# Recognition of an LNS2/PITP domain by a two-helix minibinder

A tryptophan lay at the centre of the binding site on the target, an LNS2/PITP domain-containing protein from Bacillota, with charged residues clustered around it. The starting binder, 63 residues long, met this surface with two helices and a short tail. All structures and binding effects described here were computed rather than measured, and they may be mistaken.

Target sequence: MYSVLVFIDGTICDQRNRIQFVDTPYFNSEDNILSDLPTGGSLKCMTELSSKYKLIYIGARPDSYVDITRKWLKKVGFPEGEVYLGENQEERMKIVLELKDKNDFIAGIGDRWDDNELHLAIGCKSIILKEWEPNWDTVRKYI

Starting binder: SKVEQERIQAIIKDILEVLSEANLESQDIVKNSGSEEAKENARAAMAIIFIIAMSLEALLPPR

A model of the two together, with the target as the first chain:
């Protein structure tokens, strides 16, 4: 079974409701994270992909937030999948290189060209969508 | 102003999305074309797209 790498914040998660807290300890509180909305169309597209592919979620949150991120995915109704978090590109690169040994990635989906670098390193197709406002028909066209 | 910054950022993000689609089309040519000239041009296009995309992304707030 092929795998698809999916970025979280900006790609499937719209955290703009929390922007008012960005410089406070409340930004990553459980209540604020759990109140994030999915980006438009993301739930439907991820559900469609999960019928064919293993989904692996990667994000830029601190790695201590893996459990709350899983709660958010479940609350919204995203398909189950492994969650990996690295606060910076070096950490995320290490994660994906380790995942490459365990997975046959067909594609990566993100919203920043940092994500493209990760996708190239693991040797898969790279789809960069518009942050917060992704067009999921692009994913359907190329995956 | 903050409003003006958001307008510029939205434009940059639109450009980055268009560059992604151009890159995907170029990648398809590299993989599937019977023309070595077309493949070479597509590889060159992908290299240029990457430079432009990373330069534009540097103007966005950090992740």
């Amino acid at each position: 079974m092929y795998s698809v790498l999916v970025f979280i914040d900006g790609t499937i998660c719209d955290q703009r409701n929390r922007i008012q807290f960005v410089d406070t300890p409340y930004f990553n509180s459980e209540d604020n994270i759990l109140s994030d909305l999915p980006t438009g169309g993301s739930l439907k597209c991820m559900t469609e992909l999960s019928s064919k592919y293993k989904l692996i979620y990667i994000g830029a949150r601190p790695d201590s937030y893996v459990d709350i991120t899983r709660k958010w995915l479940k609350k919204v109704g995203f398909p189950e999948g492994e969650v990996y978090l690295g606060e910076n590109q070096e950490e995320r690169m290490k994660i994906v290189l380790e995942l490459k040994d365990k997975n046959d990635f067909i594609a990566g989906i993100g919203d920043r060209w940092d994500d493209n670098e990760l996708h190239l390193a693991i040797g898969c197709k790279s789809i960069i969508l518009k942050e917060w406002e992704p067009n999921w028909d692009t994913v359907r066209k190329y995956i | 102003s903050k409003v003006e910054q958001e307008r510029i950022q939205a434009i940059i993000k639109d450009i980055l999305e268009v560059l992604s689609e151009a890159n995907l089309e170029s990648q398809d040519i590299v993989k599937n074309s019977g023309s070595e000239e077309a493949k070479e041009n597509a590889r060159a296009a992908m290299a240029i797209i990457f430079i432009i995309a990373m330069s534009l992304e540097a103007l966005l707030p950090p992740r």

Each step made two swaps in the incumbent, the best design so far, and these were carried forward only if the variant displaced it.

## The helical face

Step 1 changed binder Leu24 to Ser and Phe50 to Arg, and predicted binding held level. Leu24, on the first helix, had rested against target Lys125, Ile127 and Tyr142, whereas serine reached only Tyr142. On the second helix, Arg50 gave up target Trp113 but formed a salt bridge with Glu117 and touched Leu120, so gains may have offset losses.

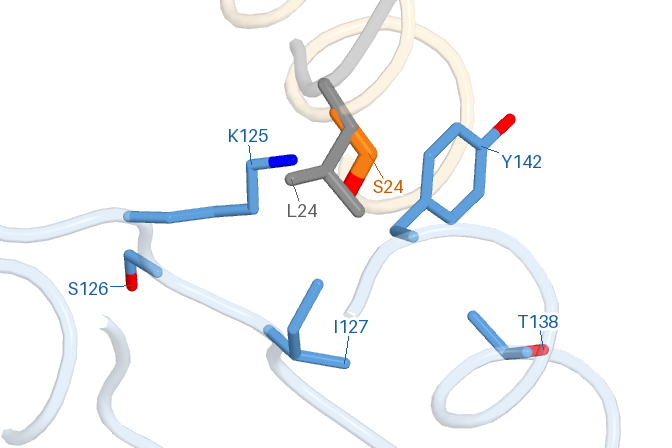
Binder Leu24 to Ser beside target Lys125, Ile127 and Tyr142, with the old side chain gray, the new one orange and target residues blue. Only one of the repeated predictions is pictured each time, with dashes for its possible hydrogen bonds; the text goes by what most predictions agree on, which may be fewer bonds.

Step 2 paired Leu24 to Ser with Leu60 to Trp, and predicted binding was weaker. Serine shed the same packing as before, while the bulky tryptophan in the tail only grazed target Arg112, against which leucine had nestled. Either the tryptophan was costly, or Ser24 needed the compensation of Arg50.

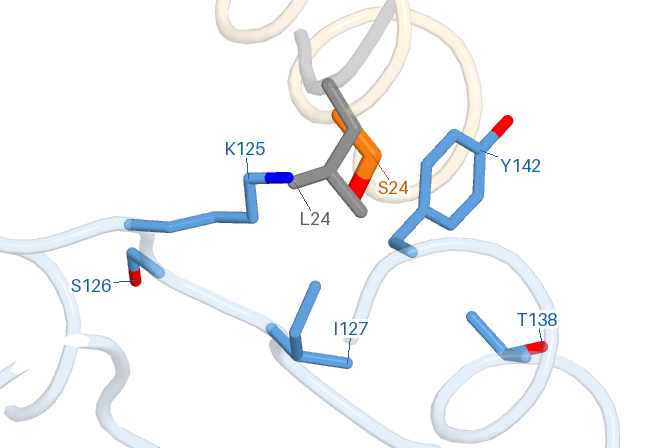
Binder Leu24 to Ser near target Lys125, Ile127 and Tyr142.

With Ala10 to Val and Glu57 to Arg in step 3, the modelled interface deteriorated. Binder position 10 remained peripheral. Glu57, late in the second helix, had hydrogen-bonded to the backbone of target Trp113 and Asp114. Arginine, whose side chain donates hydrogen bonds instead of accepting them, traded these for salt bridges with target Asp114 and Glu117, apparently a poor exchange.

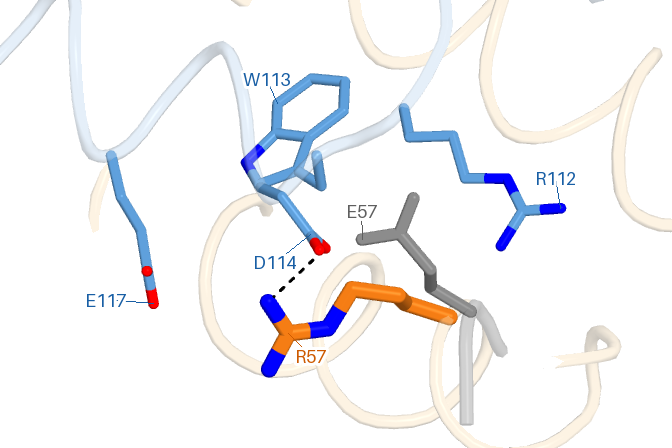
Binder Glu57 to Arg among target Arg112, Trp113, Asp114 and Glu117.

Step 4, Leu19 to Ile and Glu21 to Pro, made little difference to predicted binding. Ile19 settled against target Trp113, and Pro21 replaced a hydrogen bond to target Thr138 with packing against Tyr142. Proline usually strains a helix, but the added packing may have covered that cost.

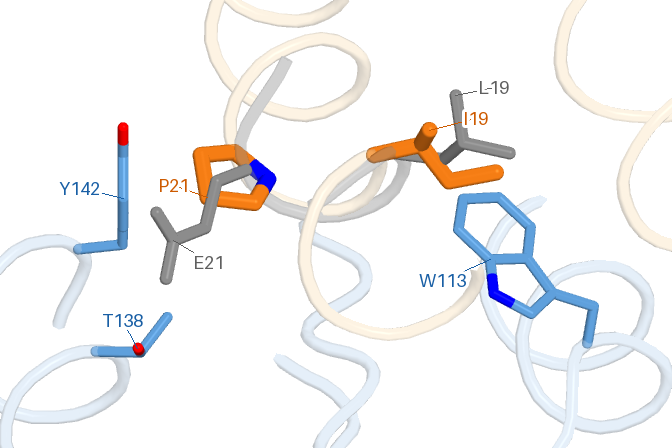
Binder Leu19 to Ile and Glu21 to Pro with target Trp113, Thr138 and Tyr142.

In step 5, Glu21 to Leu and Ala53 to Gln left predicted binding far weaker. Leu21 lost the bond to target Thr138, but so had the tolerated proline. Suspicion therefore fell on Gln53, a larger side chain directly against target Trp113. Binder Leu16, Asn23 and Ile49 all lost contact with that tryptophan, which suggested crowding.

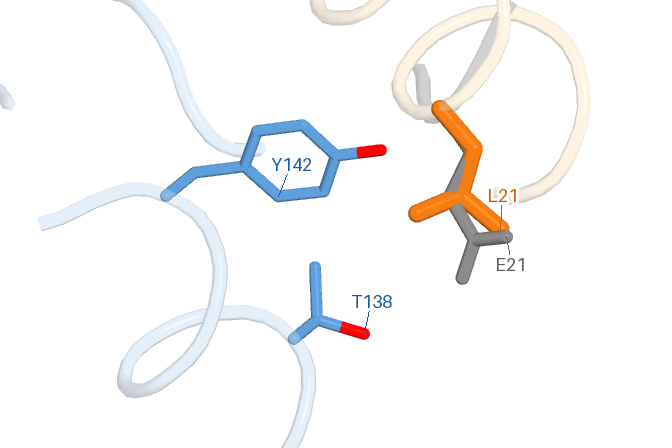
Binder Glu21 to Leu beside target Thr138 and Tyr142.

## The tail and the polar contacts of the helices

Step 6 swapped Pro61 to Gly and Pro62 to Arg, and the modelled interface was essentially as good as before. Binder position 61 bonded to target Arg112 through its backbone, which glycine could do too, and position 62 hardly met the target in either form.

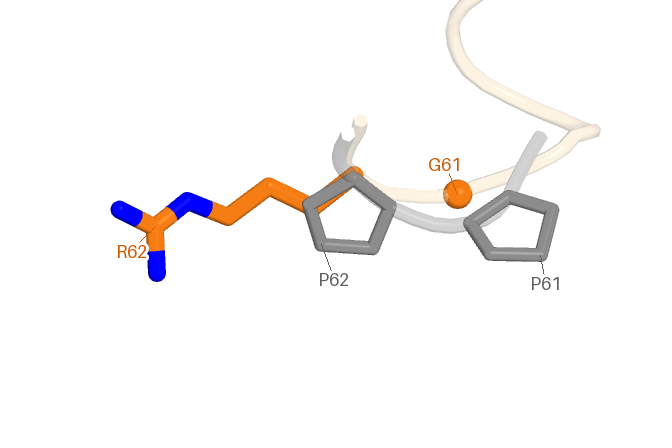
Binder Pro61 to Gly and Pro62 to Arg, with no target residue near enough to be drawn.

After Lys13 to Ala and Arg63 to Asn in step 7, predicted binding weakened. Ala13, on the first helix, lost a salt bridge to target Glu131. The terminal Arg63 had lain against target Phe7, Ala60 and Arg112 while pairing with Asp111 and Asp115. Short, neutral asparagine found a hydrogen bond to target Glu131 but offered neither that reach nor that charge.

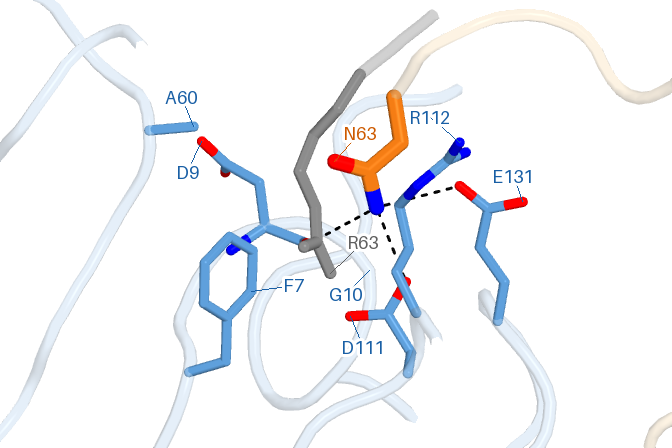
Binder Arg63 to Asn with target Phe7, Ala60, Asp111, Arg112 and Glu131.

Step 8 brought Ser20 to Gly and Arg63 to Glu, and the modelled interface deteriorated sharply. Glycine removed a hydrogen bond from the first helix to the backbone of target Ile128. Glu63 placed a negative charge near target Asp111 and Glu131, probably turning attraction into repulsion. Both swaps could have contributed.

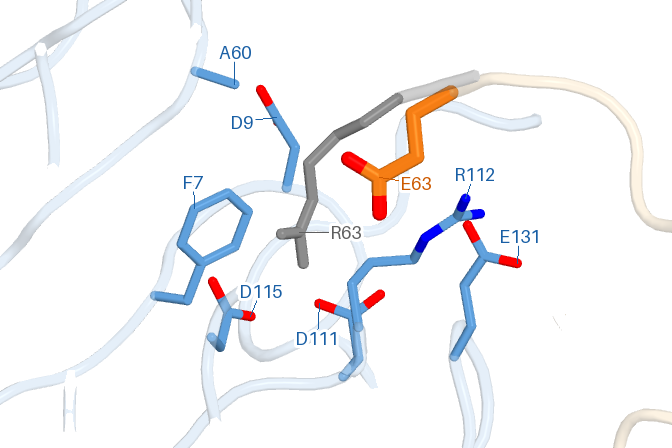
Binder Arg63 to Glu with target Asp111, Arg112, Asp115 and Glu131.

Glu25 to Ala and Glu57 to Ile, in step 9, gave weaker predicted binding. Binder Glu25 had held target Lys141 by a salt bridge and Tyr142 by a hydrogen bond, and alanine reached neither. Nonpolar Ile57 could not take over the bonds to the target backbone, so each helix lost a polar attachment.

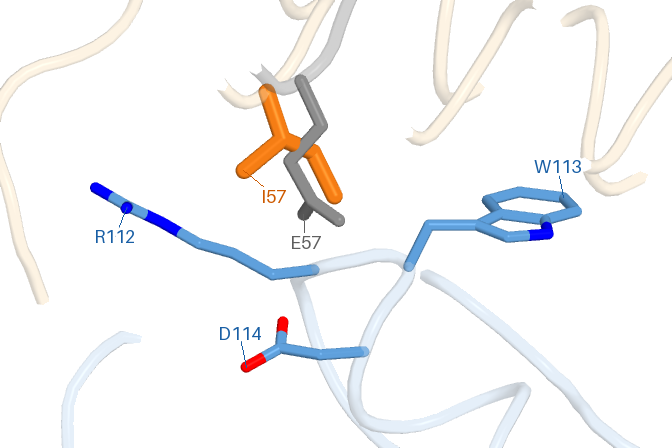
Binder Glu57 to Ile beside target Arg112, Trp113 and Asp114.

## Around the central tryptophan

Step 10 changed Asn23 to Asp and Asn32 to Glu, and predicted binding was stronger, making this variant the incumbent. Asp23 touched target Trp113 as asparagine had, and Glu32 made no lasting contact. Nearby on the first helix, Gln27 gained a hydrogen bond to the backbone of target Ser126, but that bond had also appeared in unsuccessful variants. The contacts did not explain the gain.

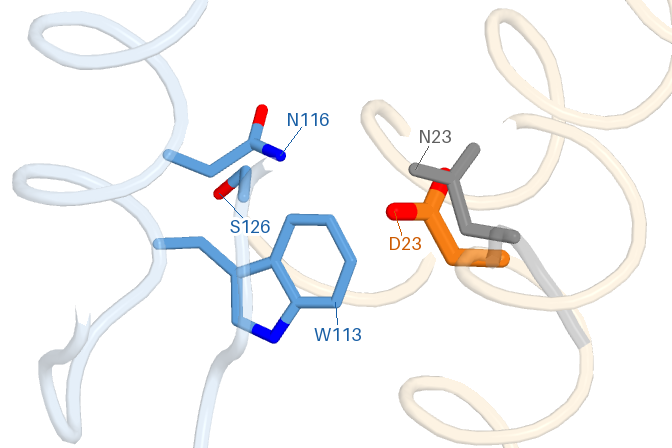
Binder Asn23 to Asp near target Trp113, Asn116 and Ser126.

Step 11 returned Asp23 to Asn and shortened Glu57 to Asp, with no appreciable change in predicted binding. Asn23 still touched target Trp113, and Asp57 kept the bond to that residue's backbone, so a shorter acceptor seemed sufficient. The incumbent retained Asp23, although this result cast doubt on its individual importance.

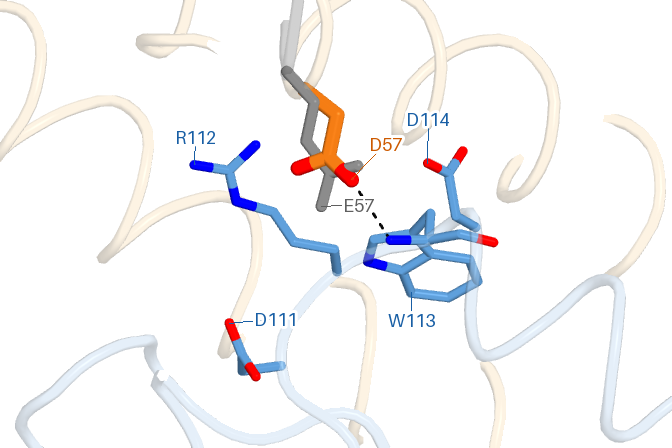
Binder Glu57 to Asp with target Asp111, Arg112, Trp113 and Asp114.

When step 12 combined Asp23 to Glu with Arg63 to Asn, predicted binding became much weaker. Glu23 added a hydrogen bond to target Asn116, and Asn63 bonded to target Asp111 and Glu131. Gone, however, were arginine's salt bridges to target Asp111, Asp114 and Asp115 and its packing against Phe7 and Ala60. Given steps 7 and 8, this was the likelier cause.

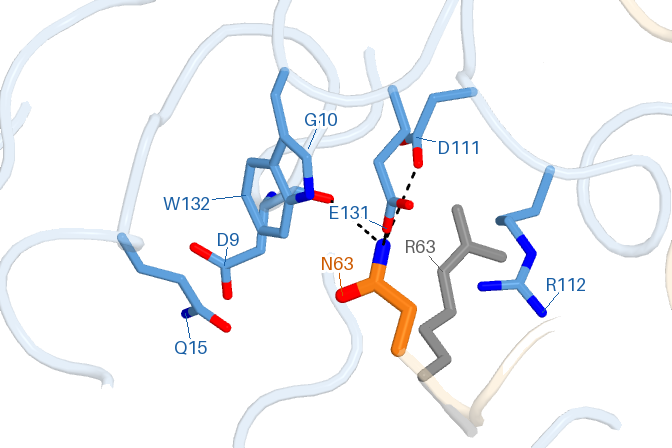
Binder Arg63 to Asn near target Asp111, Arg112, Glu131 and Trp132.

With Lys13 to Leu and Leu16 to Lys in step 13, the modelled interface improved, and both swaps entered the incumbent. Leu13 surrendered the salt bridge to target Glu131 but lay against Lys130 and Glu131. Where Leu16 had only brushed target Trp113, Lys16 packed against it and hydrogen-bonded to the backbone of Asp111. A long hydrocarbon stem with a donor at its tip plausibly suited this spot despite the like charge of target Arg112, though neither swap was tested alone.

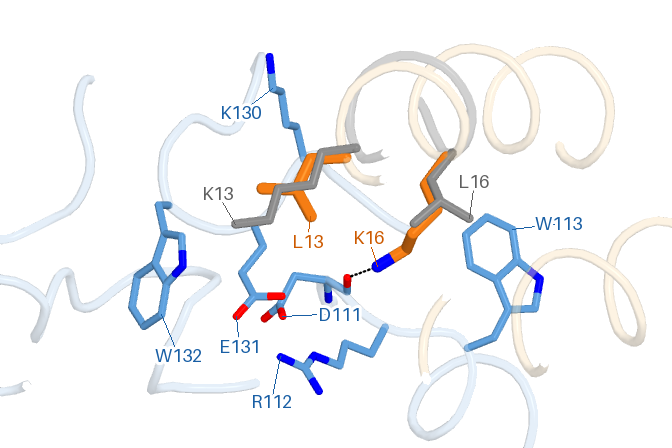
Binder Lys13 to Leu and Leu16 to Lys with target Asp111, Arg112, Trp113, Lys130 and Glu131.

## The binder's acidic side chains

Step 14, Asp14 to Ser and Glu17 to Lys, weakened predicted binding. On the first helix, Asp14 had formed a salt bridge with target Lys130 and Glu17 had leaned against it. Neither replacement held a steady contact, consistent with that lysine preferring acidic neighbours.

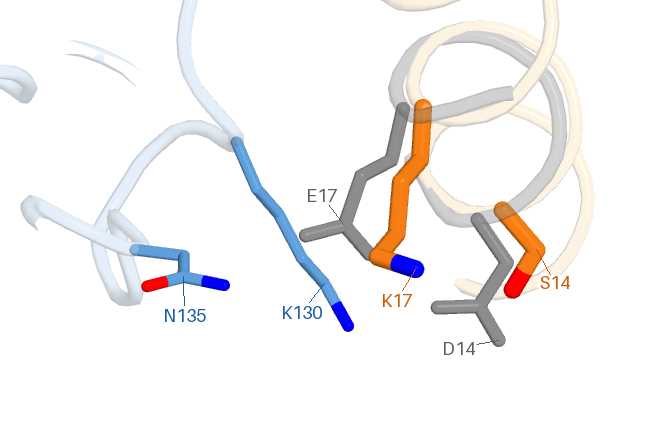
Binder Asp14 to Ser and Glu17 to Lys near target Lys130 and Asn135.

In step 15, Glu57 to Gln and Pro62 to Leu left predicted binding about the same. Leu62 stayed clear of the target. Gln57 preserved the bond to the backbone of target Trp113 and also bonded to Asp114, implying that hydrogen bonding mattered more here than negative charge.

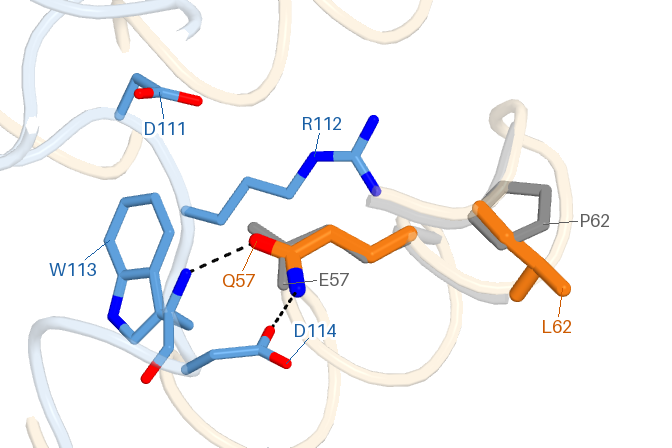
Binder Glu57 to Gln and Pro62 to Leu with target Arg112, Trp113 and Asp114.

Step 16 swapped Glu17 to Asp and Glu57 to Arg, and the modelled interface deteriorated greatly. The shorter Asp17 scarcely reached target Lys130. Arg57 paired with target Asp114 but again lost the backbone bond and packing at Trp113. Binder Arg63 also lost its own bridge to Asp114, perhaps through competition between the arginines.

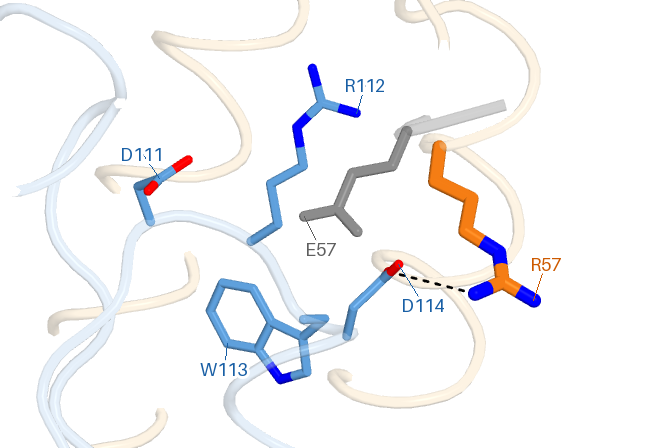
Binder Glu57 to Arg beside target Asp111, Arg112, Trp113 and Asp114.

## The interface as a whole

The best design came from step 13 and carried Lys13 to Leu, Leu16 to Lys, Asn23 to Asp and Asn32 to Glu. Its predicted binding was far stronger than that of the start, and its interface was modelled with confidence.

Final binder: SKVEQERIQAIILDIKEVLSEADLESQDIVKESGSEEAKENARAAMAIIFIIAMSLEALLPPR

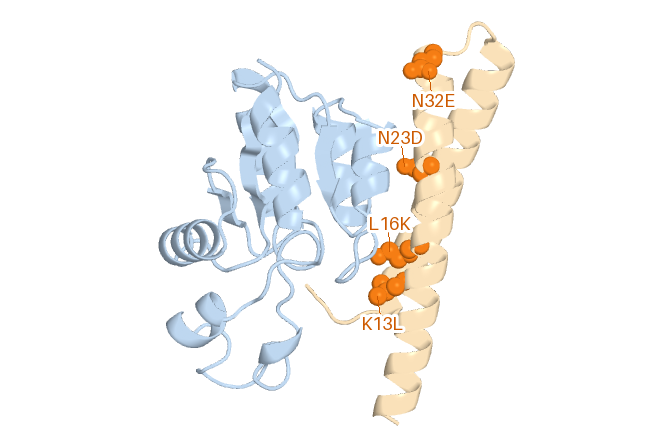
The final complex, with the target pale blue, the binder pale orange and side chains that differ from the start as orange spheres.

Because swaps came in pairs, the preferences of single positions remained inferences. The predictions favored surrounding target Trp113 with binder Ile49, Phe50, Met54 and a small Ala53, together with the Leu13 and Lys16 pair on the first helix. They favored arginine at binder position 63, reaching the target's aspartates, and a hydrogen-bond acceptor at 57, whether Glu, Asp or Gln, for the Trp113 backbone.

Along the first helix, the predictions supported acidic residues at 14, 17 and 25 facing target Lys130 and Lys141, Ser20 against the backbone of target Ile128 and, for unclear reasons, the Asp23 and Glu32 pair. Binder positions 61 and 62 tolerated change. The swaps to avoid were those that added bulk at 53, put arginine or isoleucine at 57, or removed or reversed the positive charge at 63.